The target is a histidine phosphatase family protein from Pseudomonadota.

Target sequence: MSSKPTLILVMRHAEKPVDPIDPNLSEAGCARAEELASYIPEKFGPPDFIFAAAISKNSARPYETVEPLARKIGKPIDATVADQDYGALAQTLLSAPQYANKKVLVCWHHGNIPSLLRMLGCKAGDYPDPWDHTVFNLLLQVRFADASSTVEQVEEPF

Starting minibinder: MRSRFRSPESRIRFLRRLFDAAAQQLIQFLRNSKGDAESRERFARQIRQILLNALRGGDDDDD

Here is the predicted structure of the unmutated complex.
């Protein structure tokens, strides 16, 4: 029996406003969050667990991105792990038995997504590194094989 | 359009999200906990961490 998730979906938070001090999603970001609420369960099946990078002084955007989905599928959002603690998240997802054979969604900040994927065992070159700061429509599907993790990049159609 | 201060609406949205995140931990604690000391302490740590993270700035790469 596998000790690892069936699938980990990793994505950046949705679009931010022009105003740099506004910690919320922009109107476009809110629209993307609503689209994700239907898209993710239809395309991948409903996640069993939803993680968002912890709300910080400057951003609630990861939480806000997954909130419509979480509400629609009736799942809580775990927002206890800070952006900089991506390594602790990866270790938990790979080792804690509650995630074994489950689907997990992770909404994070673009600067640490490449490092998160590396900690999940993904190969260099299989994902963008760095993640382009203008990209908000990319999903990374992480699956686990014998020696390493595999990644499929999926472009959201909205 | 640049402002030195967040609008009241922006601040209220942010605060609601912070309280929503904390409430999720309380709901999970009430649903899943045996009520023992370890579970209560873990819950308290999680709430404390959510609140402390919200006071930190800096390391979010674009946010």
């Amino acid at each position: 029996m596998s000790s690892k998730p069936t699938l980990i979906l990793v994505m950046r938070h949705a679009e931010k406003p022009v105003d740099p001090i506004d910690p919320n999603l922009s109107e476009a970001g809110c629209a993307r969050a609503e689209e994700l609420a239907s898209y993710i369960p239809e395309k991948f099946g409903p996640p069993d667990f939803i993680f968002a990078a912890a709300i910080s002084k400057n951003s609630a955007r990861p939480y806000e991105t997954v909130e419509p989905l979480a509400r629609k599928i009736g799942k809580p959002i775990d927002a206890t792990v800070a952006d900089q603690d991506y390594g602790a998240l990866a270790q938990t997802l790979l080792s804690a038995p509650q995630y074994a054979n489950k689907k997990v969604l992770v909404c994070w900040h673009h600067g640490n997504i490449p490092s998160l994927l590396r900690m999940l065992g993904c190969k260099a070159g299989d994902y963008p590194d760095p993640w382009d700061h203008t990209v908000f429509n990319l999903l990374l599907q992480v699956r686990f094989a014998d020696a390493s993790s595999t990644v499929e990049q999926v472009e959201e159609p909205f | 359009m640049r402002s030195r201060f967040r609008s009241p609406e922006s601040r209220i949205r942010f605060l609601r999200r912070l309280f929503d995140a904390a409430a999720q931990q309380l709901i999970q604690f009430l649903r899943n906990s045996k009520g023992d000391a370890e579970s209560r302490e873990r819950f308290a740590r999680q709430i404390r961490q959510i609140l402390l993270n919200a006071l930190r700035g800096g390391d979010d790469d674009d946010d």

Every structure described here, and every gain, loss or lack of change in binding, is a computed estimate rather than a measurement.

## Trial 1: G58D

Binder Gly58, in the C-terminal tail, only grazes target Asn58. Replacing it with aspartate leaves predicted binding about the same, and the starting design remains the current lead. The backbone of the new residue hydrogen-bonds to target Gln84, and binder Arg56 forms a salt bridge with target Asp85. Binder Asp61 stops packing against target Gly111, so the tail may simply be trading contacts.

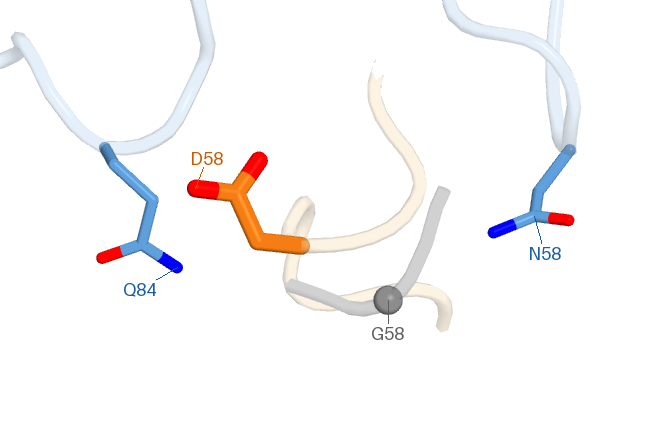
G58D near target Asn58 and Gln84, with the old side chain in gray, the new one in orange and target residues in blue. Throughout, dashed lines are the polar contacts of just the one model drawn; a bond that most other predictions lack is treated as absent in the text.

## Trial 2: D59S

The next tail residue, Asp59, has marginal contact with target Asp83 and Gln84. The serine variant scores level with the current lead and is not kept. Ser59 merely brushes target Ser56 and Gln84, which suggests that neither side chain contributes much in this pose.

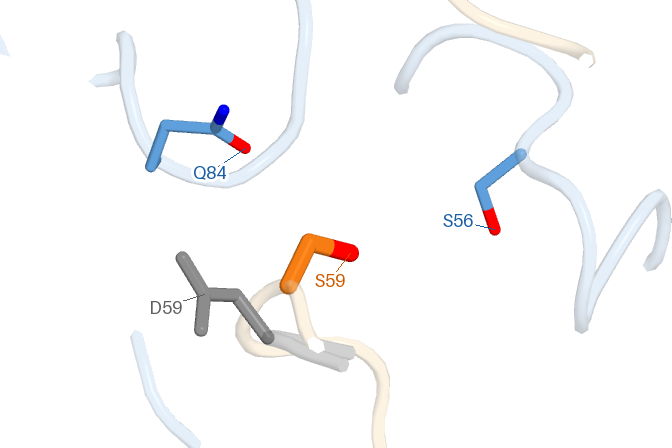
D59S with target Ser56 and Gln84.

## Trial 3: Q28I

Gln28, on the binder's first helix, rests against target Pro76. Isoleucine here is predicted to improve binding, and this design becomes the current lead. Ile28 still packs on Pro76, while binder Gln24 gains packing against target Tyr63 and Ile77 and a hydrogen bond to the Ile77 backbone. A branched hydrocarbon probably suits the nonpolar proline ring better than an amide does, and may help seat the neighboring helical turn.

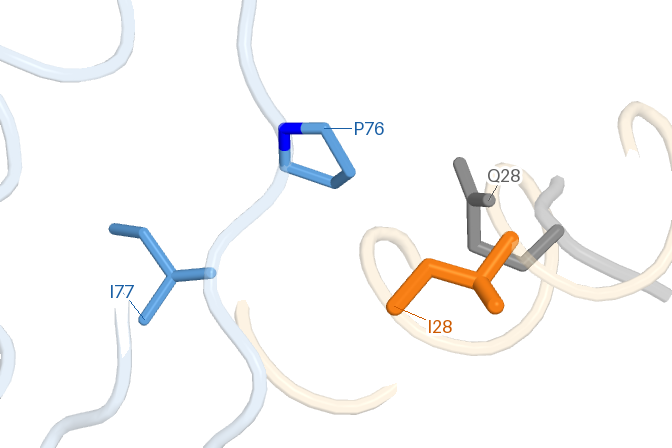
Q28I with target Pro76 and Ile77.

## Trial 4: R17K/Q24G/D63E

In the first helix, binder Arg17 packs on target Tyr63 and Glu64, forming a salt bridge with the latter, and Gln24 contacts target Tyr63 and Ile77. At the tip of the tail, binder Asp63 pairs with target Arg12 and hydrogen-bonds to His13 and His110. Together the three mutations score below the current lead and are dropped.

Lys17 moves its salt bridge to target Glu67, an acid that binder Asp20 now also approaches. Gly24 hardly reaches target Pro76, and Glu63 has only a hydrogen bond from its backbone to target Lys16. Lost side-chain contacts and glycine's poor helix propensity could both matter, but no single mutation can be blamed.

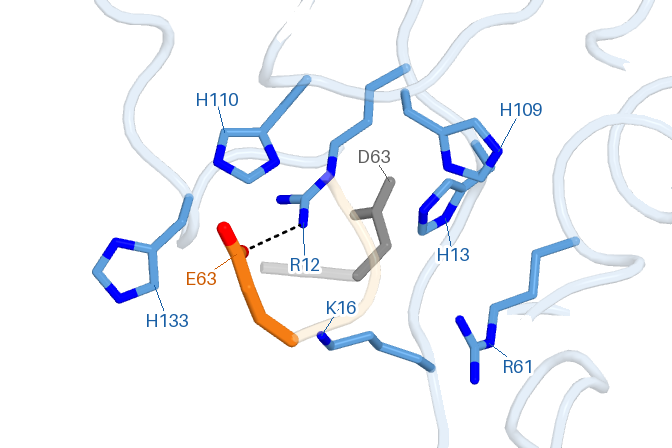
D63E with target Arg12, His13, Lys16, His109 and His110.

## Trial 5: R6Y

Arg6, in the binder's N-terminal loop, packs on target Ile21 and Pro23 and hydrogen-bonds to the backbones of Ile21 and Lys57. With tyrosine in its place, predicted binding is weaker, so the current lead stands. Tyr6 retains only the packing on Ile21. The rigid ring seems unable to replace arginine's polar links, and new contacts from binder Ser3 to target Asp19 and Ile21 do not make up the difference.

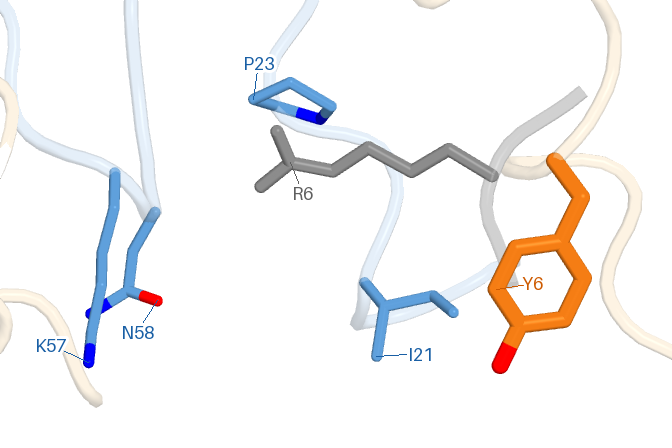
R6Y with target Ile21, Pro23, Lys57 and Asn58.

## Trial 6: Q24Y

Binder Gln24 lies against target Tyr63 and Ile77 and hydrogen-bonds to the Ile77 backbone. Tyrosine is predicted to diminish binding sharply and is rejected. Tyr24 packs on target Pro76 and Ile77, but the hydrogen bond is gone. Binder Asp20 also leaves target Tyr63 and nears the like-charged Glu67, while binder Gln25 leaves target Thr80. These changes along the helix suggest that the bulky ring shifts it out of position.

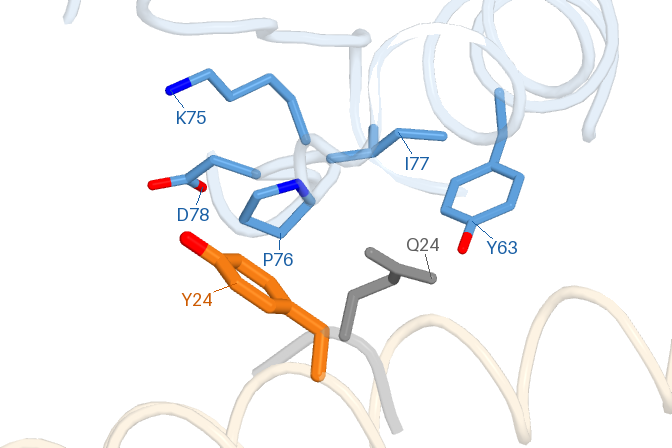
Q24Y with target Tyr63, Pro76, Ile77 and Asp78.

## Trial 7: R6F/F14H/L55A

Binder Arg6 links to target Ile21, Pro23 and Lys57. Phe14, in the first helix, sits among target Pro23, Ile55, Ser56 and Ala60, and Leu55, in the second, skims target Lys57. The combination is predicted to impair binding and is set aside.

Phe6 keeps the packing but cannot make arginine's hydrogen bonds. His14 gains a hydrogen bond to the target Ser56 backbone but no longer packs on Ala60, and Ala55 remains peripheral. The ring at position 6 echoes R6Y, although a smaller, more polar residue at 14 may also cost something.

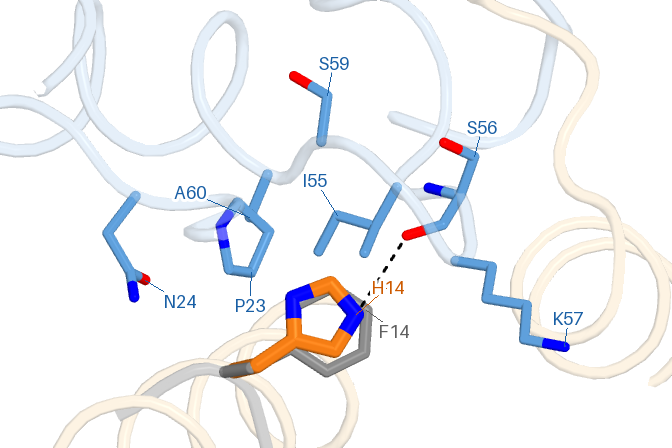
F14H with target Pro23, Ile55, Ser56 and Ala60.

## Trial 8: I28V

Binder Ile28 packs against target Pro76. Shortening it to valine makes no real difference to predicted binding, and isoleucine stays. Val28 still reaches the proline, though binder Gln24 loses its packing on target Tyr63. Either branched, nonpolar side chain appears sufficient here.

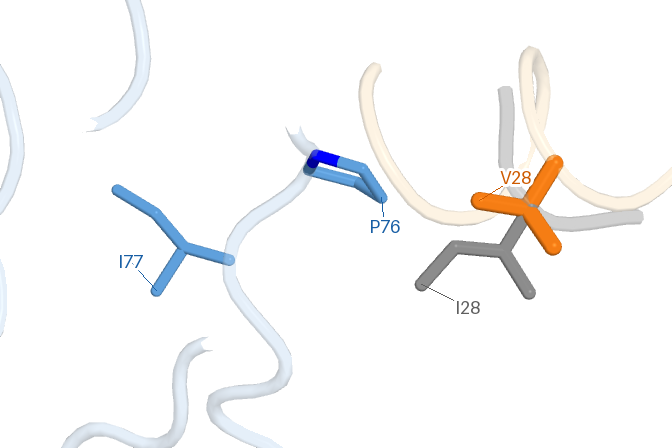
I28V with target Pro76 and Ile77.

## Trial 9: D60K

In the current lead, tail residue Asp60 makes only glancing contact with target Asn58. Reversing its charge with lysine is predicted to boost binding, and the mutation is carried forward.

Lys60 packs on target Gly111 and Asn112, and its backbone hydrogen-bonds to Asp83 and Gly111. Binder Asp61 gains a salt bridge with target Arg12, and binder Asp59 settles against target His109, although close to the like-charged Asp83. The lysine forms no salt bridge itself, so the benefit probably comes from a better-seated tail, perhaps helped by less repulsion within its run of aspartates.

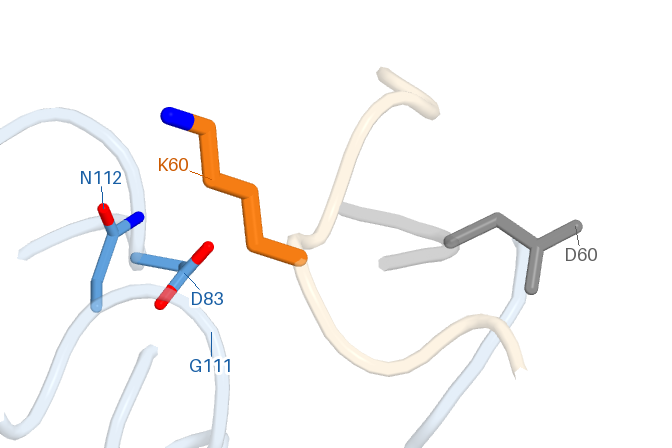
D60K with target Asp83, Gly111 and Asn112, the old binder laid onto the new pose.

## Trial 10: F14Y

Binder Phe14 packs on target Pro23, Ile55, Ser56, Lys57 and Ala60. The tyrosine variant scores about the same as the current lead and is not adopted. Tyr14 keeps Pro23, Ile55 and Ala60 and adds a hydrogen bond to the Ser56 backbone. The binder's N-terminal loop also rearranges: Arg6 lets go of target Ile21 and Pro23, while Arg4 reaches target Lys57 and Phe5 takes up Pro23. Gains and losses appear to cancel.

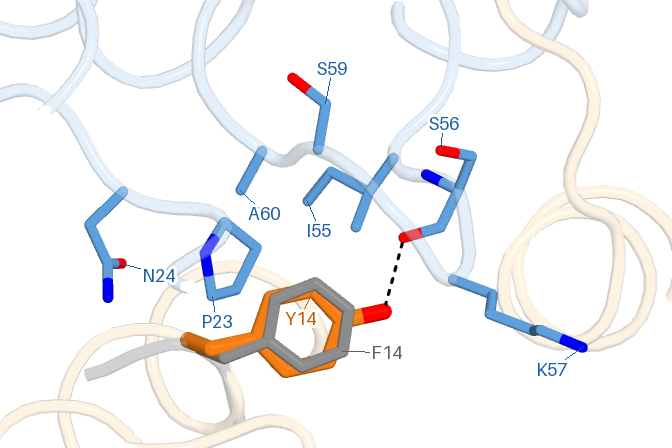
F14Y with target Pro23, Ile55, Ser56, Lys57 and Ala60.

## Trial 11: R6S/F14Y/Q46N

In the current lead, Arg6 contacts target Ile21, Pro23 and Lys57, Phe14 lies between target Pro23 and Ile55, and second-helix Gln46 packs on target Thr80. Predicted binding is stronger with all three mutations, and this design takes over as the current lead.

Ser6 hydrogen-bonds to target Asp22 through both side chain and backbone, while binder Arg4 takes on target Ile21 and Lys57. Tyr14 again bonds to the target Ser56 backbone, and Asn46 stays on Thr80. The gain comes even though binder Arg17 loses its salt bridge with target Glu64. Since F14Y alone is neutral, the other mutations or their interplay are the likely source. Serine's new hydrogen bonds are a plausible reason, but no variant isolates them.

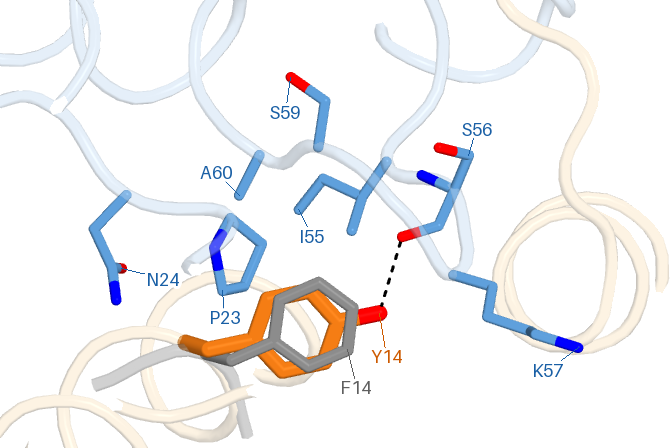
F14Y with target Pro23, Ile55, Ser56 and Ala60.

## Trial 12: Q24S

Binder Gln24 now packs on target Tyr63, Pro76 and Ile77 and still bonds to the Ile77 backbone. Serine leaves predicted binding essentially unchanged, so glutamine is retained. Ser24 gives up some packing but preserves the Pro76 contact and the hydrogen bond. Since the glycine and tyrosine variants both lack that bond, a polar group that reaches Ile77 may matter more than contact area.

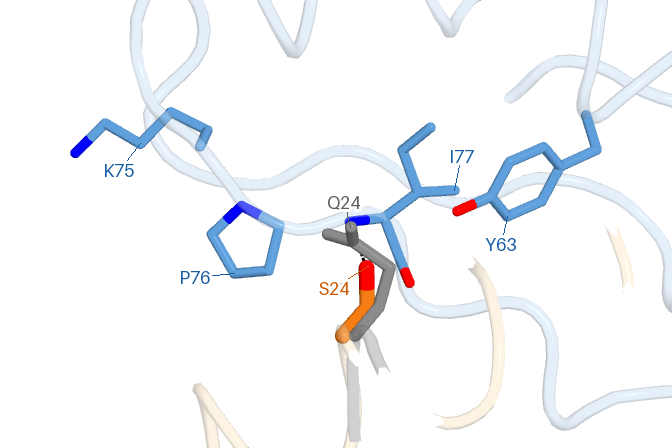
Q24S with target Tyr63, Pro76 and Ile77.

## Trial 13: G58D

This mutation returns on the current lead, where Gly58 lightly touches target Asn58 and Asp83. It again scores neither above nor below its parent and is not kept. Asp58 packs on target Gln84 and bonds to it through its backbone, and binder Arg56 once more pairs with target Asp85. These contacts may be too exposed to add much.

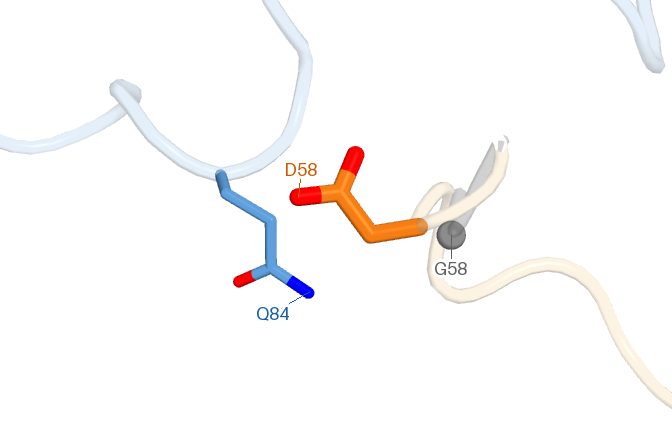
G58D with target Gln84.

## Trial 14: D59E

Binder Asp59 hydrogen-bonds to target Ser56, packs on His109 and sits near the like-charged Asp83. Lengthening it to glutamate has no clear effect on predicted binding, and aspartate stays. Glu59 keeps the Ser56 and His109 contacts, adds a hydrogen bond to target Asn58 and packs on Asn58 and Asp83. The contacts do not explain why this brings no gain.

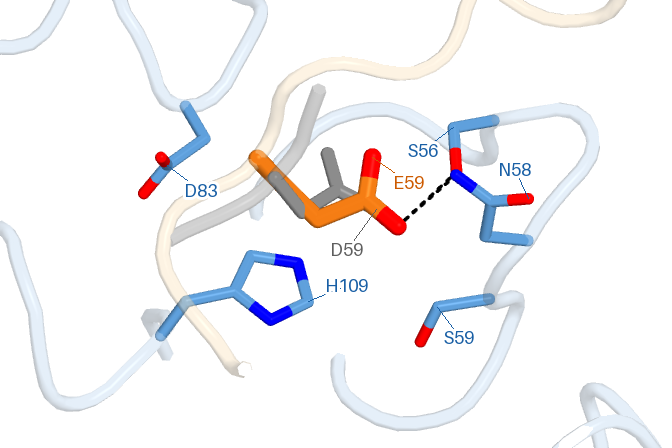
D59E with target Ser56, Asn58, Asp83 and His109.

## Trial 15: A21K

Binder Ala21, in the first helix, packs on target Tyr63. The lysine variant scores far below the current lead and is discarded. It yields no reliable pose, so its contacts cannot be read. Most likely, a long, charged side chain does not fit where a methyl group lets the helix lie close to the target.

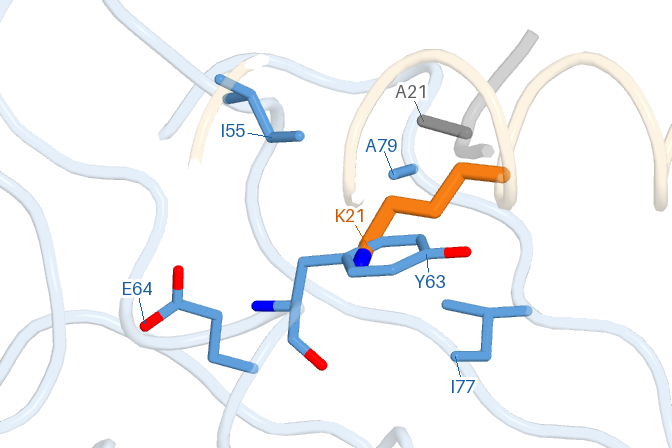
A21K with target Ile55, Tyr63, Glu64, Ile77 and Ala79, the variant laid onto the earlier design's pose.

## Trial 16: K60R

Binder Lys60 packs on target Gly111 and Asn112, with its backbone bonded to Asp83 and Gly111. Arginine scores on a par with it, and the current lead is unchanged. Arg60 preserves these contacts and adds hydrogen bonds to Asn112 and the Gly111 backbone, while binder Asp61 loses a salt bridge with target Arg61. Either long, basic residue seems able to seat the tail.

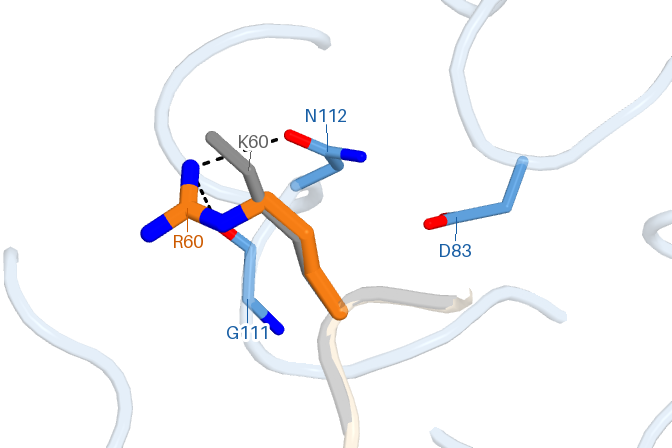
K60R with target Asp83, Gly111 and Asn112.

## The resulting design

The best design is that of trial 11, carrying R6S/F14Y/Q28I/Q46N/D60K. It scores far above the starting design, and its interface is predicted with confidence.

Final sequence: MRSRFSSPESRIRYLRRLFDAAAQQLIIFLRNSKGDAESRERFARNIRQILLNALRGGDKDDD

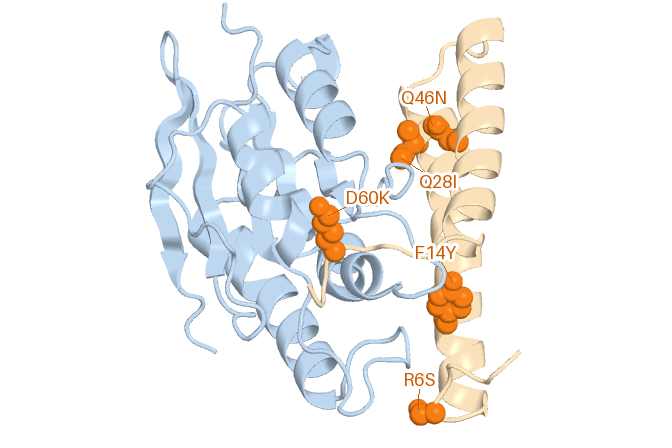
The final complex, with the target in pale blue, the binder in pale orange and side chains that differ from the start as orange spheres.

## What the target wants

The predictions favor a first helix that lies close against the target. That means an aromatic phenylalanine or tyrosine at binder position 14 between target Pro23 and Ile55, a small alanine at 21 against Tyr63, glutamine or serine at 24 to bond to the Ile77 backbone, and isoleucine or valine at 28 on Pro76.

In the N-terminal loop, they favor a hydrogen-bonding residue at 6, with serine facing target Asp22 in the best combination. In the tail, they favor lysine or arginine at 60 against target Gly111 and Asn112. Binder Asp61, never varied, supplies an acid for target Arg12, Lys16 and Arg61, while positions 58 and 59 tolerate the changes tried.

The predictions argue most strongly against lysine at 21 and tyrosine at 24, and also against an aromatic ring at 6. Added contacts alone often leave predicted binding where it was.